# Mutational analysis of an antibody interface with a DUF2384 protein

The target was a DUF2384 domain-containing protein from Pseudomonadota, possibly a single domain of it. The site was a largely helical surface mixing charged and aliphatic side chains, and the binder was an antibody Fv.

Target sequence: MLLMMQFDELGYLRSRVEARCASLGIGEERTDAMLDAGFGTSAKATETRLRIVDEMLMLVTDVFGVGRGADWLRHHGETFGGATPLDLATGGLSGVRRVRDHLRILHDVLAD

Starting Fv: VH: EVQLVQSGAEVKKPGESLKISCKASGYTFTFSFMGWVRQMPGKGLEWMGIIVPYYSVTRYSPSFQGQVTISADKSISTAYLQWSSLKASDTAMYYCARGHDTTFYFAYWGQGTLVTVSS VL: DIQMTQSPSSLSASVGDRVTITCQASQDIDGDLNWYQQKPGKAPKLLIYDDNILETGVPSRFSGSGSGTDFTLTISSLQPEDIATYYCQQSYGYPGSTFGQGTKVEIK

All structures and binding effects were computed rather than measured. Numbering runs sequentially along each chain, not by an antibody convention. Each step was compared with the parent, the best design up to that point.

## 1. Heavy-chain F31Y + D101E + T103W

Phe31 lay against target Thr79 and His102, Asp101 paired with target Arg98, and Thr103 grazed the surface. With these mutations, predicted binding fell sharply, and the parent was kept. Glu101 retained the salt bridge and Trp103 reached target Ile105, but Tyr31 made little contact. Light-chain Asp28 and Asp30 both lost target Arg51, suggesting that the added bulk shifted the Fv.

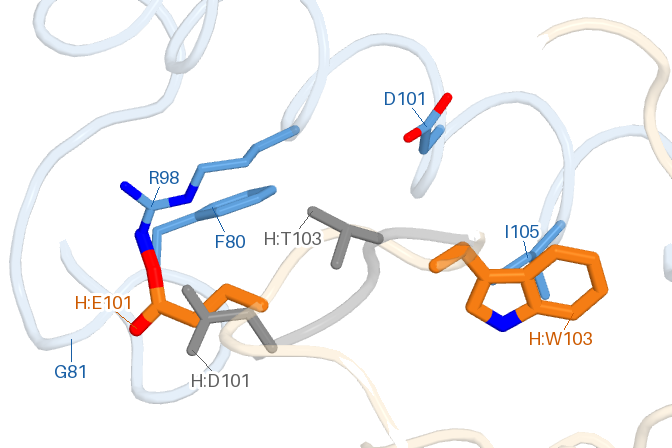
Heavy-chain D101E + T103W near target Arg98, Asp101 and Ile105, with old side chains gray, new ones orange and target residues blue. Only one of the repeated predictions is pictured each time, with dashes for its possible hydrogen bonds; the text counts only contacts that most of the models share.

## 2. Heavy-chain F31D with light-chain D30L + Y92F

Besides the Phe31 contacts, this step involved the salt bridge from Asp30 to target Arg51 and the backbone hydrogen bond from Tyr92 to target Arg104. Predicted binding roughly equalled that of the parent, which stayed. Asp31 disengaged, Leu30 nestled against target Thr48, Arg51 and Ile52, and Phe92 kept the backbone bond. Gains and losses may have cancelled.

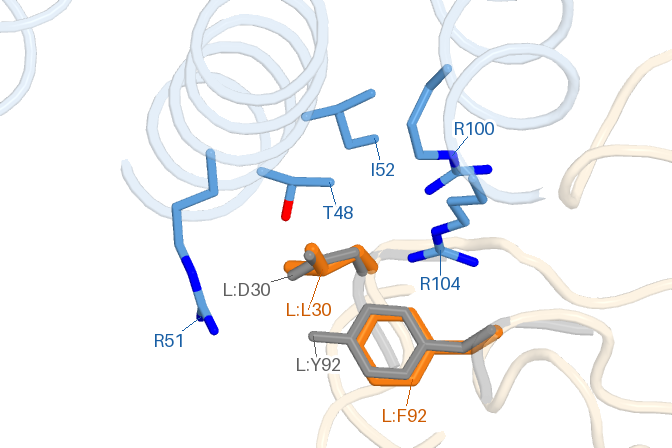
Light-chain D30L + Y92F near target Thr48, Arg51, Ile52 and Arg104.

## 3. Heavy-chain V57Y with light-chain D30L + P95R

Val57 only brushed target Asp108 and Val109, Asp30 paired with target Arg51, and Pro95 had no stable contact. Against the parent, the variant ranked higher for predicted binding, and all three mutations were carried forward. Tyr57 covered target Ile105, Asp108 and Val109 and hydrogen-bonded to Asp108. Leu30 packed as in step 2, while Arg95 found no lasting partner. Broader nonpolar contact plausibly helped, although no mutation was isolated.

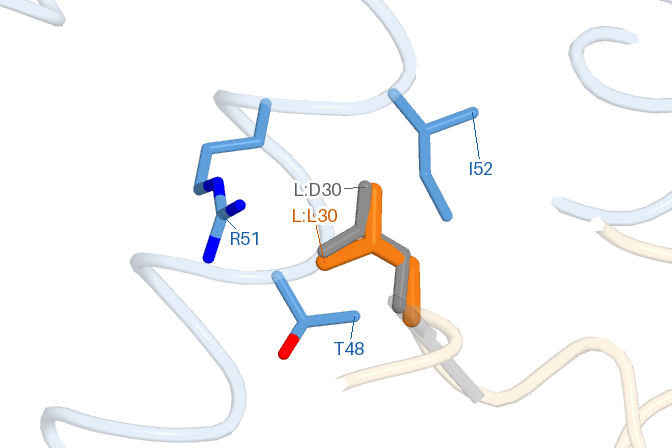
Light-chain D30L beside target Thr48, Arg51 and Ile52.

## 4. Heavy-chain H100R + T103R with light-chain Y92F

His100 had no persistent contact, Thr103 rested on target Arg98, and Tyr92 bonded through its backbone to target Arg104. Predicted binding rose, and this variant became the parent. Arg103 lay along target Arg97 and Arg98 and paired with target Asp101, perhaps offsetting the nearby positive charge of Arg97 and Arg100. The binder's Arg100 remained unengaged and Phe92 kept its bond. In this model, light-chain Arg95 also paired with target Asp108.

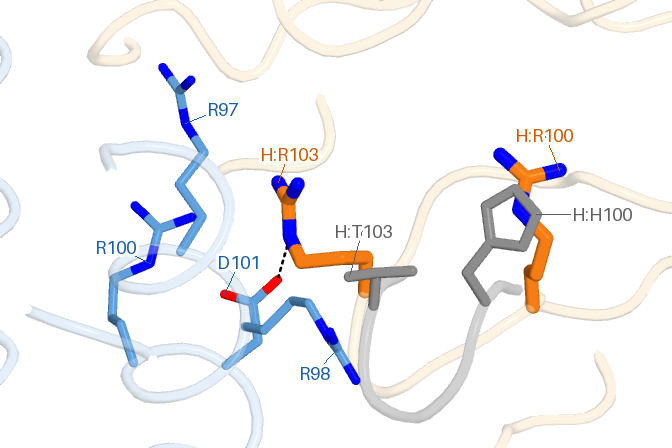
Heavy-chain H100R + T103R near target Arg97, Arg98, Arg100 and Asp101.

## 5. Heavy-chain F31G + Y57T + R103Q

Phe31 touched target Glu78, Thr79 and His102, while Tyr57 and Arg103 held target Asp108 and Asp101, respectively. Predicted binding was weaker than the parent's, and the variant was dropped. Gly31 lost contact, Thr57 reached only target Val109, and Gln103 formed no salt bridge. Bridges to target Asp108 and Asp112 also disappeared elsewhere, so the cost was probably cumulative.

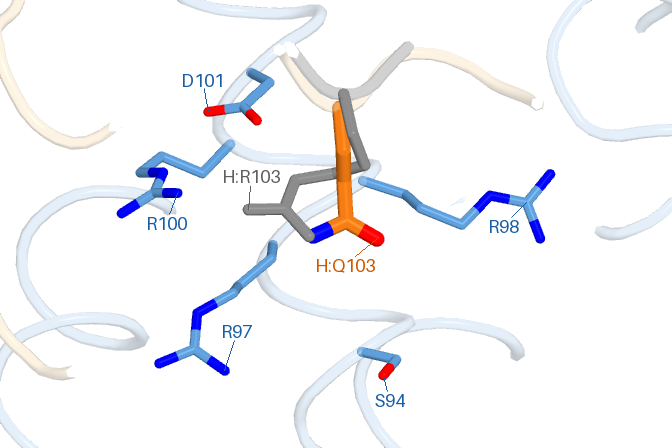
Heavy-chain R103Q near target Arg97, Arg98 and Asp101.

## 6. Heavy-chain Y57F + R103S with light-chain R95K

Tyr57 and Arg95 both engaged target Asp108, and Arg103 paired with target Asp101. The variant ranked level with the parent for predicted binding and was not adopted. Phe57 preserved the packing, Lys95 preserved the salt bridge, and Ser103 touched only target Arg98. Neither the Tyr57 hydroxyl nor the Arg103 bridge seemed essential, which cautioned against crediting step 4 to that bridge alone.

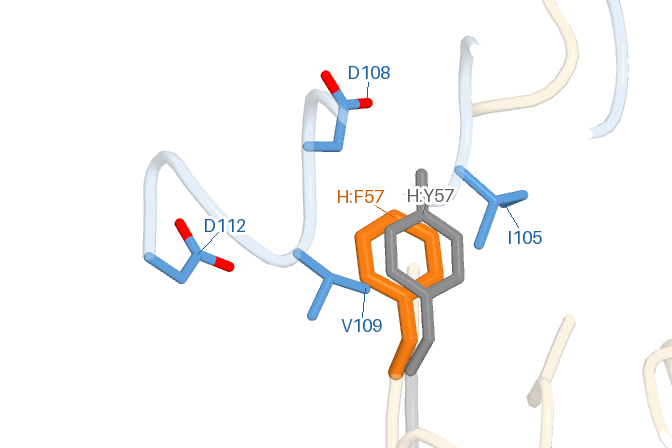
Heavy-chain Y57F beside target Ile105, Asp108 and Val109.

## 7. Light-chain D32Y + F92Y + Y94W

Asp32 bridged target Arg97 and Arg100, Phe92 bonded to target Arg104, and Tyr94 contacted target Arg104 and Asp108. Predicted binding stayed flat, leaving the parent in place. Tyr32 packed against both arginines and hydrogen-bonded to target Asp101, Tyr92 bonded to target Glu55, and Trp94 reached target Leu59 and His107. These aromatic contacts may have compensated for the lost salt bridges.

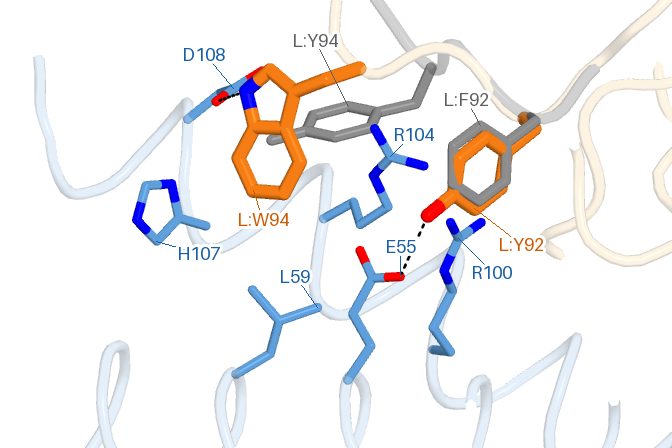
Light-chain F92Y + Y94W near target Glu55, Leu59, Arg104, His107 and Asp108.

## 8. Heavy-chain R59Q with light-chain F92Y + Y94M

Arg59 paired with target Asp108 and Asp112, Tyr94 hydrogen-bonded to Asp108, and Phe92 held target Arg104. Predicted binding was comparable to that of the parent, which was retained. Gln59 scarcely reached Asp108, light-chain Arg95 lost it, and Met94 and Tyr92 contacted only Arg104. Polar bonds at this acidic edge apparently contributed little, perhaps because water competes for them.

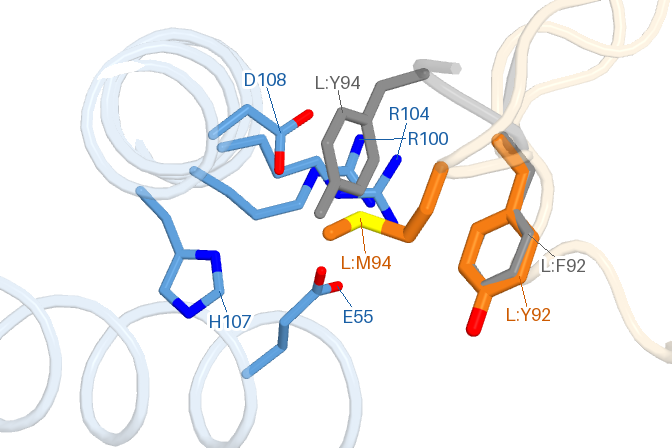
Light-chain F92Y + Y94M near target Arg104 and Asp108.

## 9. Heavy-chain Y55F + Y57V with light-chain F92Y

Tyr55 covered target His102, Ile105, Leu106 and Val109, with Tyr57 alongside, while Phe92 bonded to target Arg104. The variant ranked about equally for predicted binding and was set aside. Phe55 and Tyr92 preserved their predecessors' contacts. Val57 lost target Ile105 and the Asp108 hydrogen bond, but heavy-chain Val52 took up Ile105, possibly compensating. Tyr57 was therefore dispensable in this context.

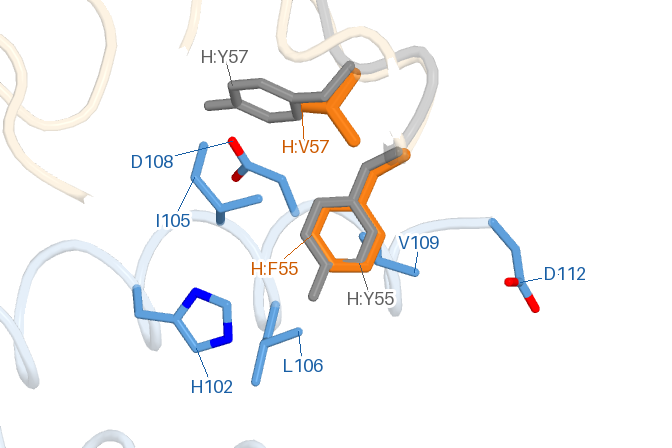
Heavy-chain Y55F + Y57V beside target His102, Ile105, Leu106, Asp108 and Val109.

## 10. Heavy-chain T102N + F104N with light-chain L30W

Thr102 hydrogen-bonded to the backbone of target Arg98 and touched His102, Phe104 lay on target Asp101 and Ile105, and Leu30 sat against target Thr48, Arg51 and Ile52. Predicted binding dropped steeply, and the mutations were discarded. Trp30 kept the leucine's contacts and added target Glu47, but both asparagines merely skimmed target Asp101. Loss of the central CDR-H3 contacts was the likeliest cause.

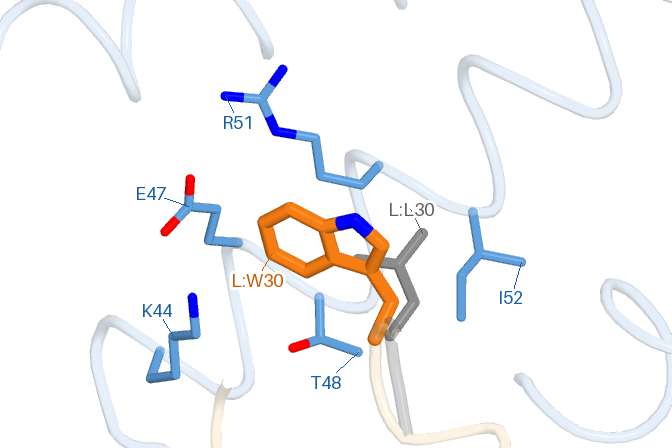
Light-chain L30W beside target Glu47, Thr48, Arg51 and Ile52.

## 11. Light-chain D28Q + D32E + D50N

Asp28 paired with target Lys44 and Arg51, Asp32 paired with target Arg97 and Arg100, and Asp50 leaned on Arg97. Predicted binding was far below that of the parent, which stood. Gln28 and Asn50 largely disengaged. Glu32 kept both bridges but approached the like charge of target Asp101. Removing two negative charges opposite a basic surface probably contributed.

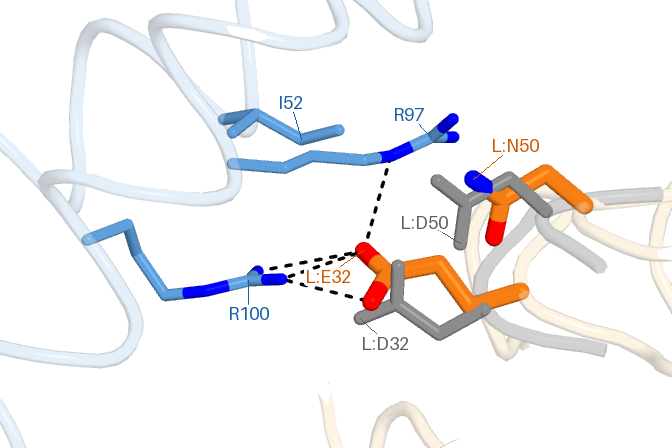
Light-chain D32E + D50N near target Ile52, Arg97 and Arg100.

## 12. Heavy-chain Y55H with light-chain D32G + Y94N

Tyr55 covered the hydrophobic patch around target Ile105, Asp32 held target Arg97 and Arg100, and Tyr94 contacted target Arg104 and Asp108. The variant ranked much lower for predicted binding and was rejected. The complex could not be modelled reliably, so contacts offered no explanation. One possibility was that glycine, unlike Tyr32, supplied nothing in place of the salt bridges.

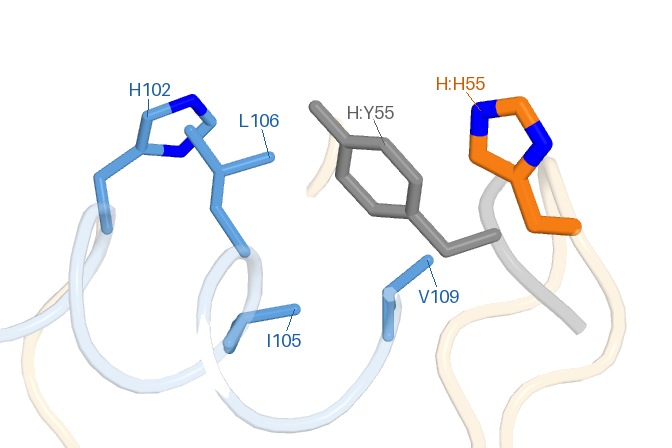
Heavy-chain Y55H near target His102, Ile105, Leu106 and Val109, with the variant laid onto the parent's pose.

## 13. Heavy-chain Y57F + F104H with light-chain R95Y

Tyr57 and Arg95 engaged target Asp108, and Phe104 packed against target Asp101 and Ile105. Predicted binding declined, so the parent remained. Phe57 and His104 kept their packing partners, while Tyr95 disengaged. Because Phe57 and loss of the Arg95 bridge had each been tolerated earlier, suspicion fell on the smaller, more polar histidine ring.

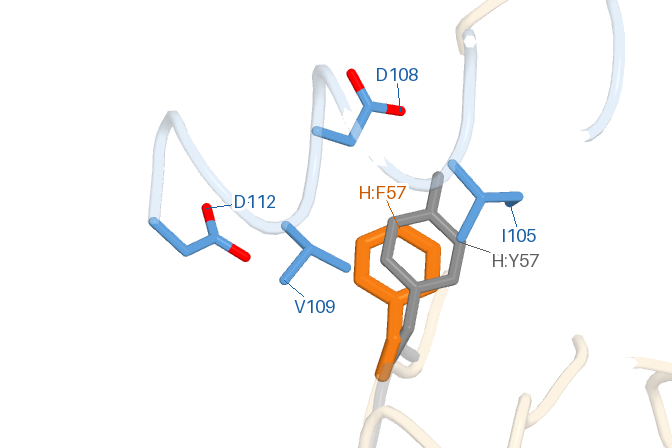
Heavy-chain Y57F beside target Ile105, Asp108 and Val109.

## 14. Heavy-chain R59N + D101Y with light-chain D50Y

Arg59 bridged target Asp108 and Asp112, the binder's Asp101 paired with target Arg98, and Asp50 touched target Arg97. Predicted binding was much poorer than the parent's, and nothing was carried forward. The binding orientation was too uncertain to assign contacts. Since losing Arg59 was tolerated in step 8, bulky neutral rings replacing acids opposite the arginines were the more plausible cause.

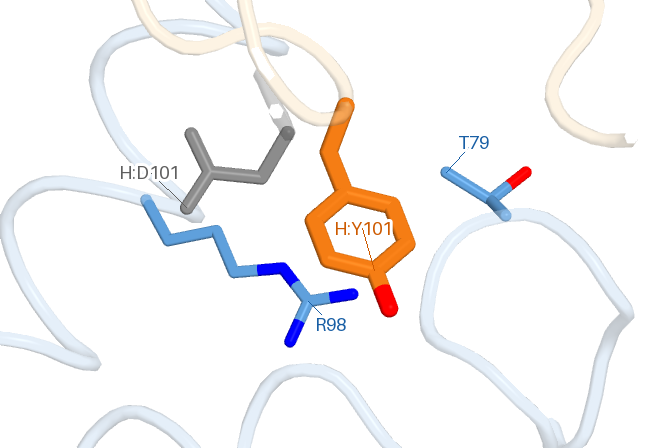
Heavy-chain D101Y near target Thr79 and Arg98.

## 15. Heavy-chain T30K + Y55S + F104Y

Thr30 grazed target Glu78, Tyr55 covered the hydrophobic patch, and Phe104 lay on target Asp101 and Ile105. The variant ranked alongside the parent for predicted binding and did not replace it. Lys30 made no lasting contact and Ser55 gave up nearly all packing. Tyr104, however, added target Arg104 and a hydrogen bond to the backbone of target Asp101, which may have offset that loss.

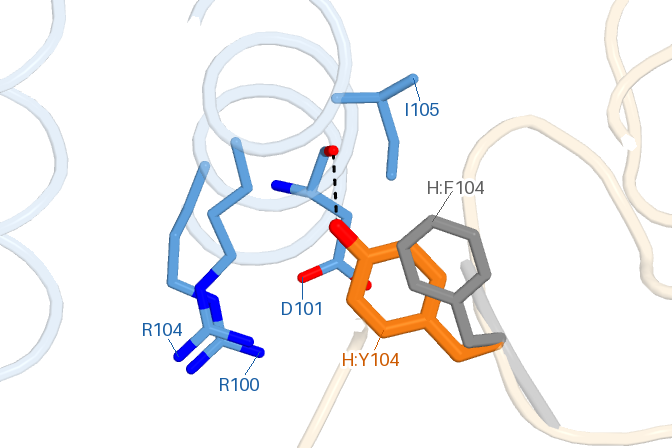
Heavy-chain F104Y beside target Asp101, Arg104 and Ile105.

## The final design and the target's preferences

The best design came from step 4 and carried heavy-chain V57Y + H100R + T103R and light-chain D30L + Y92F + P95R. Its interface was modelled with confidence, and it was predicted to bind better than the starting Fv.

Final Fv: VH: EVQLVQSGAEVKKPGESLKISCKASGYTFTFSFMGWVRQMPGKGLEWMGIIVPYYSYTRYSPSFQGQVTISADKSISTAYLQWSSLKASDTAMYYCARGRDTRFYFAYWGQGTLVTVSS VL: DIQMTQSPSSLSASVGDRVTITCQASQDILGDLNWYQQKPGKAPKLLIYDDNILETGVPSRFSGSGSGTDFTLTISSLQPEDIATYYCQQSFGYRGSTFGQGTKVEIK

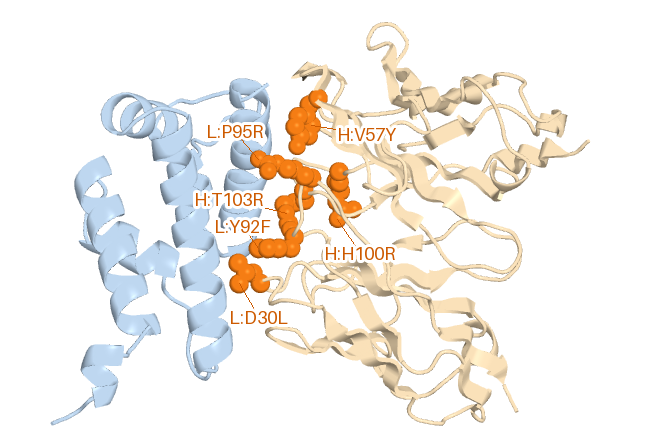
The final complex, with the target pale blue, the binder pale orange and side chains that differ from the start as orange spheres.

Because mutations were always combined, preferences at single positions remain inferences. The predictions favored acids facing the target's basic surface: light-chain Asp28 for Lys44 and Arg51, light-chain Asp32 and Asp50 around Arg97 and Arg100, and heavy-chain Asp101 for Arg98. Tyrosine was a tolerated alternative at light-chain 32. At the centre, they favored heavy-chain Thr102 and phenylalanine or tyrosine at heavy-chain 104, over target Ile105.

Light-chain Leu30 suited the patch around target Ile52, and heavy-chain Tyr57 and Arg103 accompanied predicted gains, although both were replaceable. Heavy-chain 55 and 59 and light-chain 92 and 94 also allowed alternatives. The predictions disfavored combinations that stripped several acids from the basic interface, placed glycine at light-chain 32, crowded CDR-H3 with tryptophan at 103, or put a smaller polar side chain at heavy-chain 104.